Researcher: This site mixes greasy side chains, including a tryptophan, with charged groups and stretches of backbone. A binder has to cover the nonpolar surface without stranding polar atoms away from water. The target is the RNA-binding PUA-like domain-containing protein of a bacterial rRNA small subunit methyltransferase F, possibly just one domain of it.

The target sequence is: MSLDWLKSSERETALFALADRFGIPVSAFDGYALYKKGDHISAVRSEAVEADALLHAQEGGIPLLKTGKGGVSKPATAGILVFGVHATKAVADLSSNDLKGLAEGRSLPAGEGKGYVIVRVDGVVAGMALLRDGRMVGQIPKWVTENLKMSGRESFATEG

The starting minibinder, 64 residues long, is: GVDLSKYNPPIRYIIREAIKEFEKKADKADTEEEKRELLKEILLFRSPLTPEEVEEVVDSYFSQ

Predicted starting complex, target first:
């Protein structure tokens, strides 16, 4: 079974949503094919297009977006972790302590902003958060907190 | 394990998860050549790695 690859107009609409919110240029997705399954849009290296037939993959790739019932697209954390390095706006630079707090389920005081922001610590994308009602609520992957605890000085923000 | 220290943490995580998927599926491949191809295809499909980086990770995995 082959994946449902996006038509050019569908691709443009999806990538514009990321460019509009985060300033991630459409060119960051050169070399990727996009496909949809249900309300999810994912990116796959163009070289892997034939692999879906060999792997008999039903879904996979790098999740980018989920389309909500209200028509509002939600960025996927995995796509932000990969492509968020290209963001030029809607980025929150946080301390390691603040990141830990978000990952533990605590909200942080935030300004009057609304919507999703990319969370960055020491220049490294760590996940995303939602700004609402003066608060920031995180969507920080579990493995981020595990690496923070295990590494100490080799935190998520440490270059490898 | 495979040395992934040159990659940023989110990329290391993605590669490790792809390797876990490969290991769950590898029982169905008979030869090292077939296993190498399977891992290559999983990495191309699941990760942001270029084909050159994929070959590098595959070679590292099977040289252990």

Modeller: All structures and binding outcomes here are computed, not measured. At the start, the binder's first helix sets Pro9, Pro10 and Tyr13 against target Trp143. Its second helix places Phe45 among target Leu3, Val44, Ala48, Leu55, Ala57 and Gly60. Each round mutates the incumbent, the best binder so far, and is judged against it.

Researcher: Describe what Leu49→Tyr does to predicted affinity.

Modeller: Predicted affinity falls, so the starting design stays. Leu49 lies in a binder loop and only grazes target Arg45. The tyrosine variant cannot be placed reliably, so no contact explains the loss.

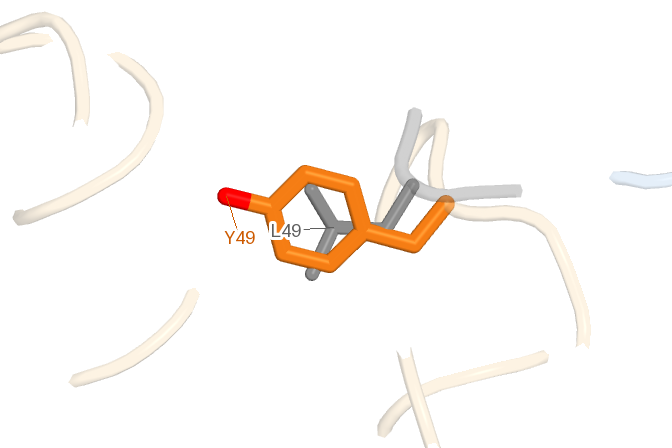
Leu49→Tyr, with the old side chain gray and the new one orange; target residues, blue in close-ups, are too distant to appear here. The close-ups each come from a single predicted structure, whose polar contacts are dashed; the text counts only contacts that most of the models share.

Researcher: Is it fair to say that Glu41→Tyr, Leu44→Tyr and Phe45→Ser together outperform the incumbent?

Modeller: No, predicted performance is on par, and the incumbent stays. All three sit in the second helix. Position 41 moves from target Ala51 and Leu54 to Ala53, while Tyr44 keeps target Glu47 and Ala48 and adds Arg45. Ser45 gives up the ring's packing but forms a backbone hydrogen bond with target Gly61. The binder shifts, and Arg46 loses its bond to target Glu59. Gains and losses may cancel.

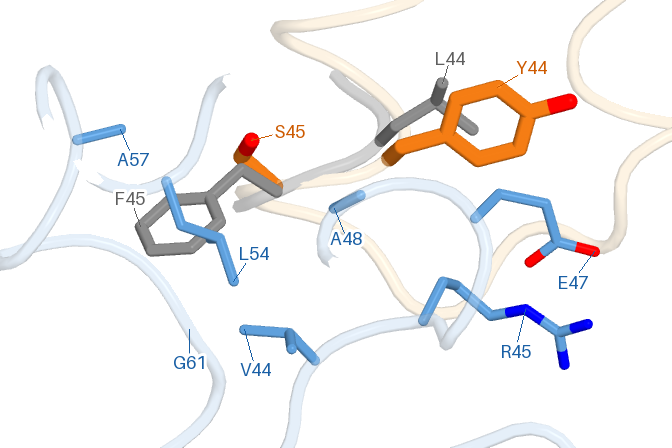
Phe45→Ser and Leu44→Tyr, with target Val44, Arg45, Glu47, Ala48 and Gly61.

Researcher: Were the binder to carry Lys25→Arg and Arg46→Asn, how would it fare?

Modeller: Likely better, according to the prediction, and both are carried forward. In the second helix, Asn46 hydrogen-bonds to the backbone of target Gly61, whereas arginine bonded to that of target Glu59. Binder Phe45 now meets that glycine too. In the first helix, Arg25 brushes target Gln58, where lysine had no lasting contact. A short amide may suit close approach to the backbone, but neither mutation is tested alone.

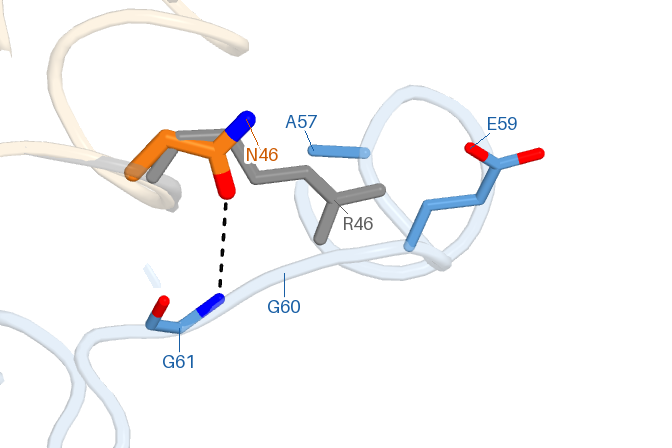
Arg46→Asn, with target Ala57, Glu59, Gly60 and Gly61.

Researcher: Do Ile14→Leu and Arg25→Asn strengthen the binder's hold?

Modeller: No, modelled binding gets weaker, and both are dropped. Either side chain at first-helix position 14 just skims target Val82. Asn25 loses arginine's light touch on target Gln58, while binder Leu38 gains contact with target Leu55. These small changes do not clearly explain the decline.

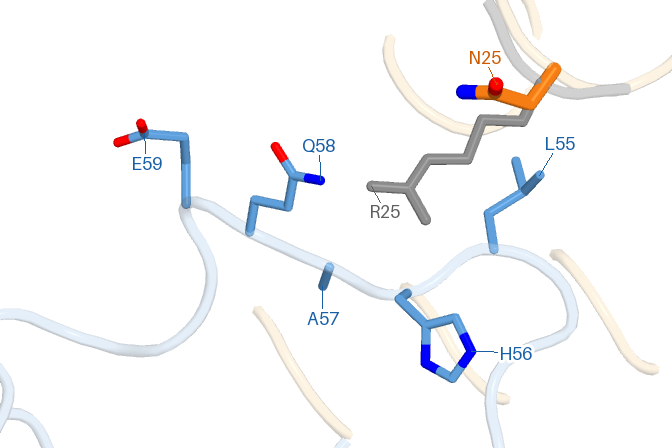
Arg25→Asn, with the target stretch from Leu55 to Glu59.

Researcher: Can you tell me how binding shifts, if at all, with Pro9→Lys?

Modeller: It shifts downward in the prediction, so proline stays. In the incumbent, Pro9 rests against target Val124, Trp143 and Ala157. Lysine makes only glancing contact with target Trp143, Asn147 and Ser151. A flexible, charged chain probably covers this nonpolar patch less well than a compact ring.

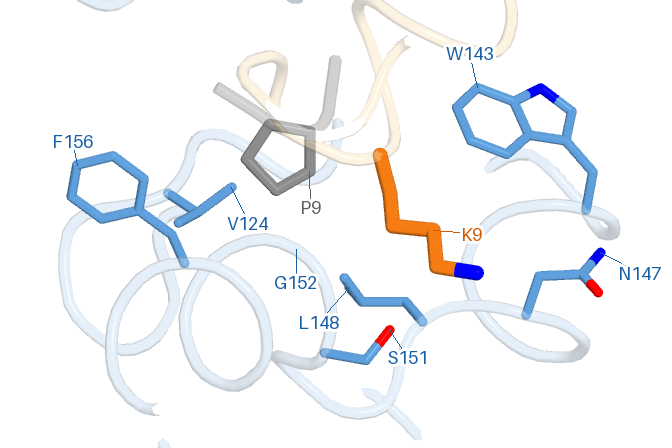
Pro9→Lys, with target Val124, Trp143, Asn147 and Ser151.

Researcher: Would I regret ordering Pro10→Gln, Leu38→Ala and Glu41→Asp together, binding-wise?

Modeller: Probably; predicted binding gets far worse, and none is kept. Pro10 nestles among target Leu81, Val124 and Trp143, whereas binder Leu38 and Glu41 have no consistent target contact in this incumbent. The variant has no dependable placement. Putting a polar amide into a greasy patch is a plausible cause, though the other mutations could contribute.

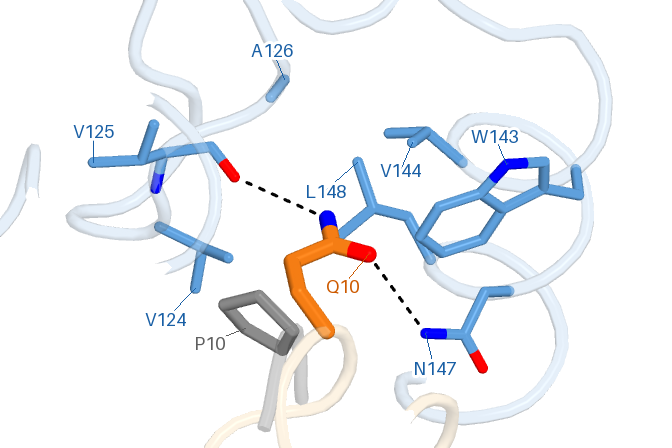
Pro10→Gln, with target Val124, Trp143, Val144 and Leu148.

Researcher: Describe the change in predicted affinity from Pro10→Ile.

Modeller: Predicted affinity falls, and Pro10 remains. Isoleucine keeps target Leu81 and Trp143 and exchanges target Val124 for Val144 and Leu148. Its binder neighbour Pro9 also reaches that leucine, but comes off target Trp143. Being nonpolar is apparently not enough: proline's shape, or its rigid backbone near the start of the helix, may matter.

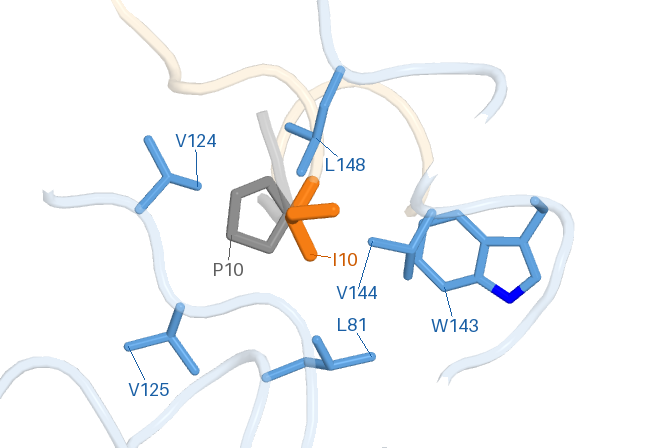
Pro10→Ile, with target Leu81, Val124, Trp143, Val144 and Leu148.

Researcher: Is it true that the Phe45→Val variant outperforms the incumbent?

Modeller: Yes, it is predicted to, and it becomes the incumbent. Phenylalanine spreads across target Leu3, Val44, Ala48, Gln58, Gly60 and Gly61. Valine lies against target Gly60 and makes a backbone-to-backbone hydrogen bond with target Gly61. Glycines leave their backbone accessible, so a smaller nonpolar side chain may let the chains fit together more comfortably despite touching less.

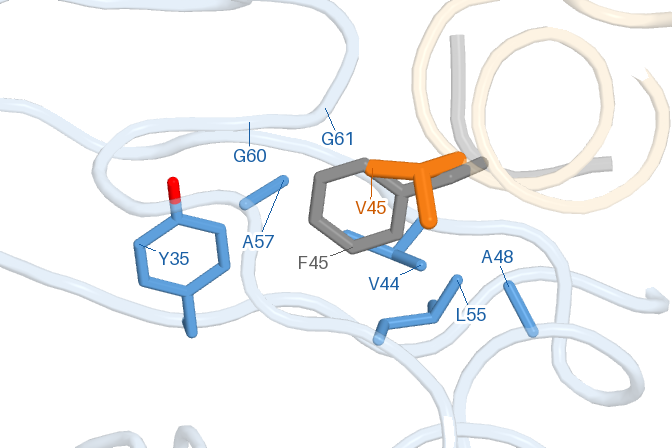
Phe45→Val, with target Val44, Ala48, Gly60 and Gly61.

Researcher: If the binder carried Tyr13→Phe, Arg16→Leu and Val45→Asp, how would it compare?

Modeller: It is expected to bind far worse, so all three are discarded. In the incumbent, Tyr13 leans on target Trp143, Arg16 grazes target Gly160, and Val45 meets the target's glycine pair. No trustworthy arrangement emerges for the variant. Burying aspartate's charge could be costly, but that cannot be separated from the two first-helix changes.

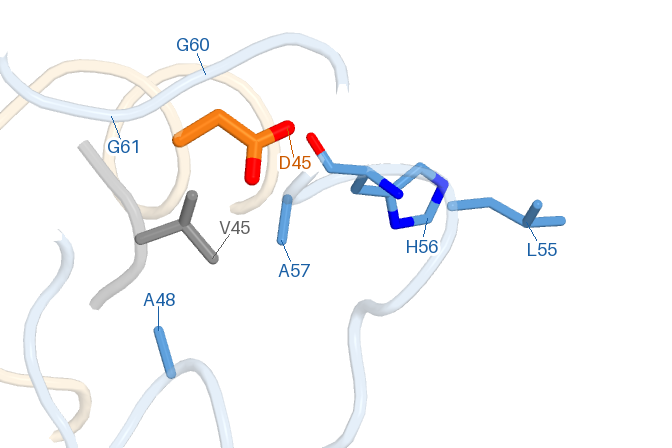
Val45→Asp, with target Ala48, Leu55, Gly60 and Gly61.

Researcher: Do Ile11→Leu, Glu41→Lys and Asn46→Glu tighten the grip on the target?

Modeller: No, computed binding gets much weaker, and the incumbent stands. Leu11, in the first helix, loses isoleucine's packing against target Val82. Glu46 merely brushes target Gly61, without asparagine's hydrogen bond. Lys41 gains contact with target Leu54. Either loss could matter: leucine branches differently from isoleucine, and a carboxylate cannot donate a hydrogen bond as an amide can.

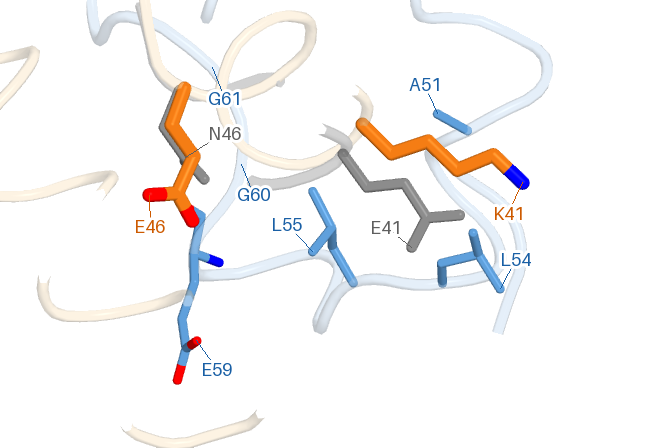
Glu41→Lys and Asn46→Glu, with target Ala51, Leu54, Glu59 and Gly61.

Researcher: How does binding shift, if at all, with Arg12→Gln, Arg16→Tyr and Glu37→Tyr?

Modeller: Predicted binding shifts upward, and all three join the incumbent. The two first-helix arginines contact target Gly160, Arg16 only faintly; Gln12 and Tyr16 instead settle against target Trp143. Binder Tyr13 gains target Pro141 and Val144, and Pro9 moves from target Val124 to Leu148. Tyr37, in the second helix, just reaches target His56. Fuller coverage of the tryptophan's broad ring may explain the gain, though this round singles out no mutation.

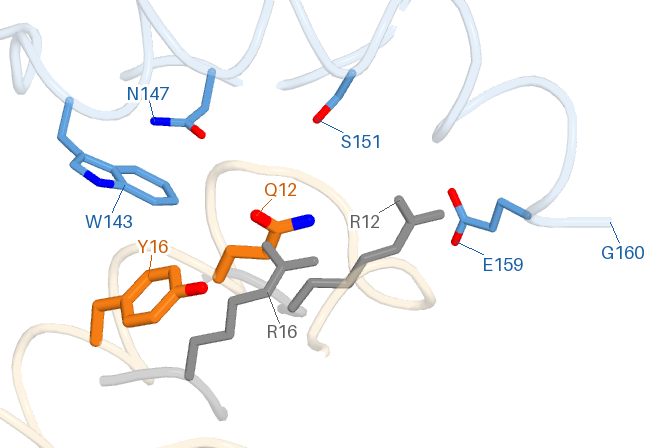
Arg12→Gln and Arg16→Tyr, with target Trp143, Asn147 and Gly160.

Researcher: Is the reversal Tyr16→Arg something I'd regret ordering?

Modeller: Probably; modelled binding gets worse, so Tyr16 stays. Tyrosine lies against target Trp143, while arginine finds no stable partner. Binder Gln12 also loses that tryptophan, and Tyr13 loses target Pro141. This isolates a contribution from Tyr16, whose ring may both cover the tryptophan and keep its neighbours seated.

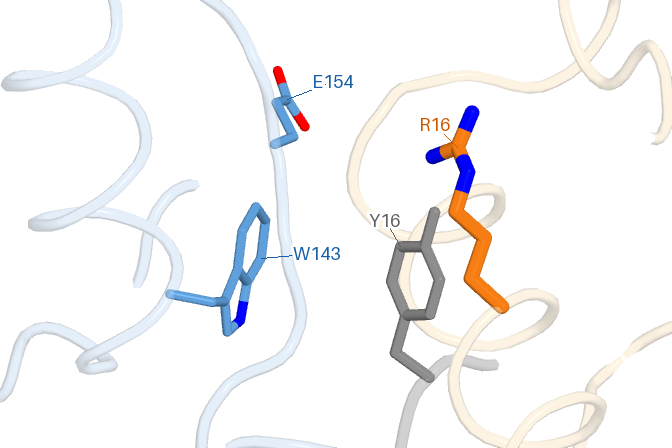
Tyr16→Arg, with target Trp143 and Glu154.

Researcher: Describe the effect of combining Tyr16→Arg with Tyr37→Gln and Glu41→Ala.

Modeller: Predicted affinity falls, and none is adopted. Binder positions 12 and 16 again leave target Trp143. Gln37 loses the faint contact with target His56. Ala41 still touches target Ala53 and His56 but lacks glutamate's hydrogen bond to the histidine. Since Tyr16→Arg is unfavorable alone, the effect of the other two is unclear.

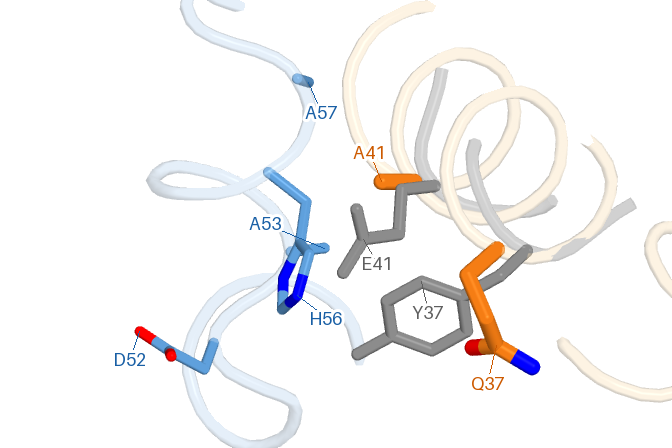
Glu41→Ala and Tyr37→Gln, with target Asp52, Ala53, His56 and Ala57.

Researcher: Would it be accurate to say that Leu39→Gln beats the incumbent?

Modeller: Yes, it does in the prediction, and it is carried forward. Neither residue at this second-helix position keeps contact with the target, so the effect seems indirect. Binder Ile14 gains packing against target Leu81, and Arg25 bonds to the backbone of target Ala53. Glu41 leaves target His56 and reaches Ala51, while Val45 loses target Ala57. The helices may be settling a little differently.

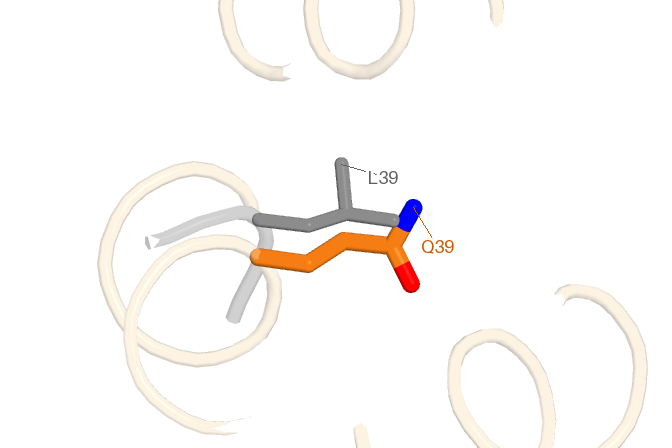
Leu39→Gln, with no target residue near enough to draw.

Researcher: Were it to carry Lys6→Gln, how would the binder do?

Modeller: Predicted binding is about on par, so Lys6 stays. This position is in the loop before the first helix, and neither side chain engages the target. Binder Ile14 loses target Leu81 without evident cost, suggesting that this contact is not decisive.

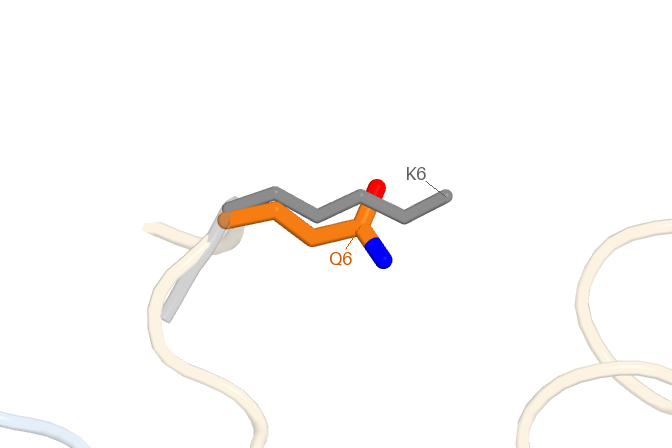
Lys6→Gln, with no target residue in drawing range.

Researcher: Does Val2→Pro strengthen binding?

Modeller: No, predicted binding weakens, and valine is retained. Neither residue holds the target from this opening loop. Elsewhere, Pro9, Gln12 and Tyr13 lose target Leu148, Trp143 and Leu81 respectively, although Val45 and Pro48 gain backbone hydrogen bonds to target Gly61 and Tyr32. Proline may constrain the loop in a way that unsettles the first helix.

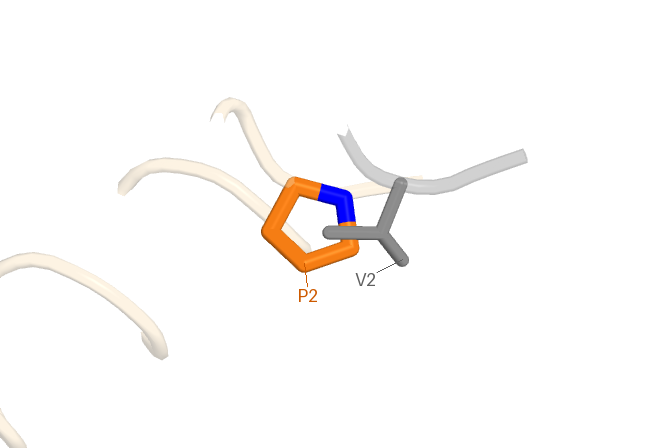
Val2→Pro, with no target residue close enough to show.

Researcher: Can you tell me whether binding shifts with Pro10→Asp and Glu41→Asp?

Modeller: It shifts sharply downward in the prediction, and both are rejected. Asp10 keeps target Leu81 but loses target Val124, bringing a charge to a nonpolar patch. Glu41 bonds to the backbone of target Asp52 and Ala53, whereas the shorter Asp41 bonds to target His56. Binder Arg25 switches its bond from target Ala53 to Ala57. Losing Pro10 fits the earlier declines, but both large drops involving it also include Glu41→Asp, so the blame may be shared.

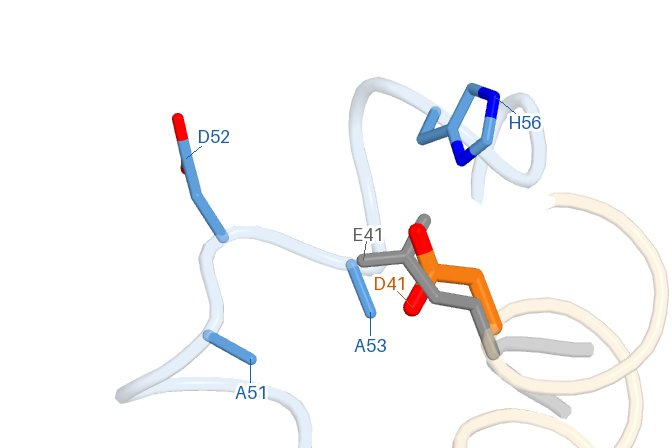
Glu41→Asp, with target Ala51, Asp52, Ala53 and His56.

Researcher: Binding-wise, would I regret ordering Val45→Ala?

Modeller: Probably; computed binding gets worse, and valine stays. In this incumbent, Val45 rests on target Leu54 and Gly60. Alanine meets target Leu55 instead, the binder shifts, and Pro9, Gln12 and Tyr13 lose target Leu148, Trp143 and Leu81. Valine outdoes both phenylalanine and alanine in single changes, so an intermediate size may seat the binder best. Serine's neutral result comes with other mutations and is harder to read.

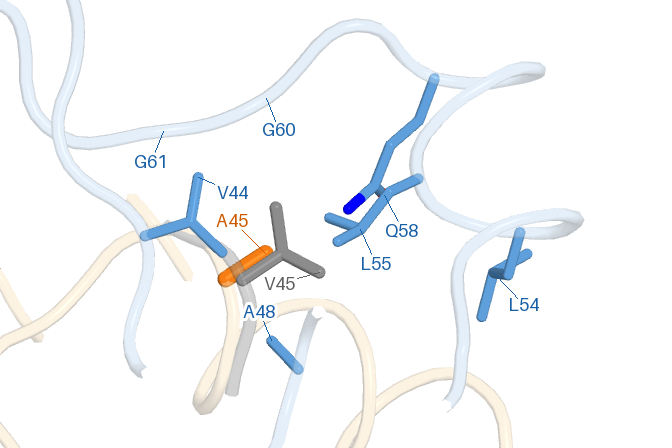
Val45→Ala, with target Leu54, Leu55, Gly60 and Gly61.

Researcher: Which design comes out best overall?

Modeller: The one carrying Arg12→Gln, Arg16→Tyr, Lys25→Arg, Glu37→Tyr, Leu39→Gln, Phe45→Val and Arg46→Asn. It is predicted to bind far better than the start, with a confidently modelled interface.

Its sequence is: GVDLSKYNPPIQYIIYEAIKEFEKRADKADTEEEKRYLQKEILLVNSPLTPEEVEEVVDSYFSQ

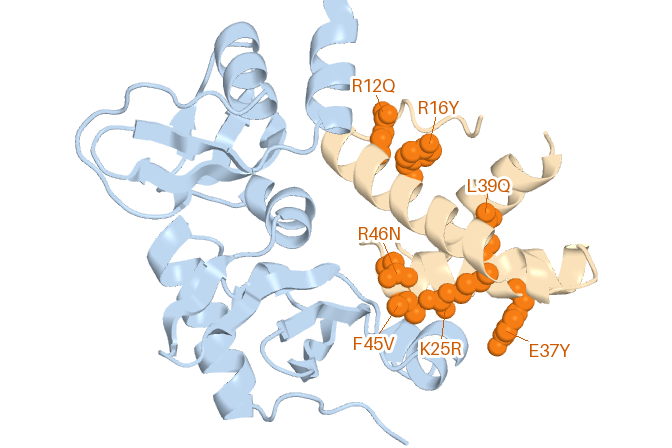
The whole final complex, with the target pale blue, the binder pale orange, and side chains that differ from the start as orange spheres.

Researcher: What does this target want from a binder?

Modeller: The predictions favor a first helix that covers the nonpolar surface around target Leu81, Val82, Val124 and Trp143. That means prolines at binder positions 9 and 10, isoleucines at 11 and 14, and Gln12, Tyr13 and Tyr16 around the tryptophan. Of these, Pro9, Pro10 and Tyr16 have support from single mutations.

Along the target stretch from Ala51 to Gly61, they favor a medium-sized nonpolar residue, valine, at binder position 45, and polar side chains that reach the target backbone. Asn46 bonds to target Gly61, Arg25 to target Ala53, and Glu41 to target Asp52 and Ala53, despite the aspartate's like charge. None of those three is tested alone. Away from the interface, glutamine is preferred to leucine at binder position 39.

The predictions argue against replacing either first-helix proline, and against arginine at 16, phenylalanine or alanine at 45, proline at 2 and tyrosine at 49. Acidic residues at 10, 45 or 46 also look risky, although each appears only alongside other mutations.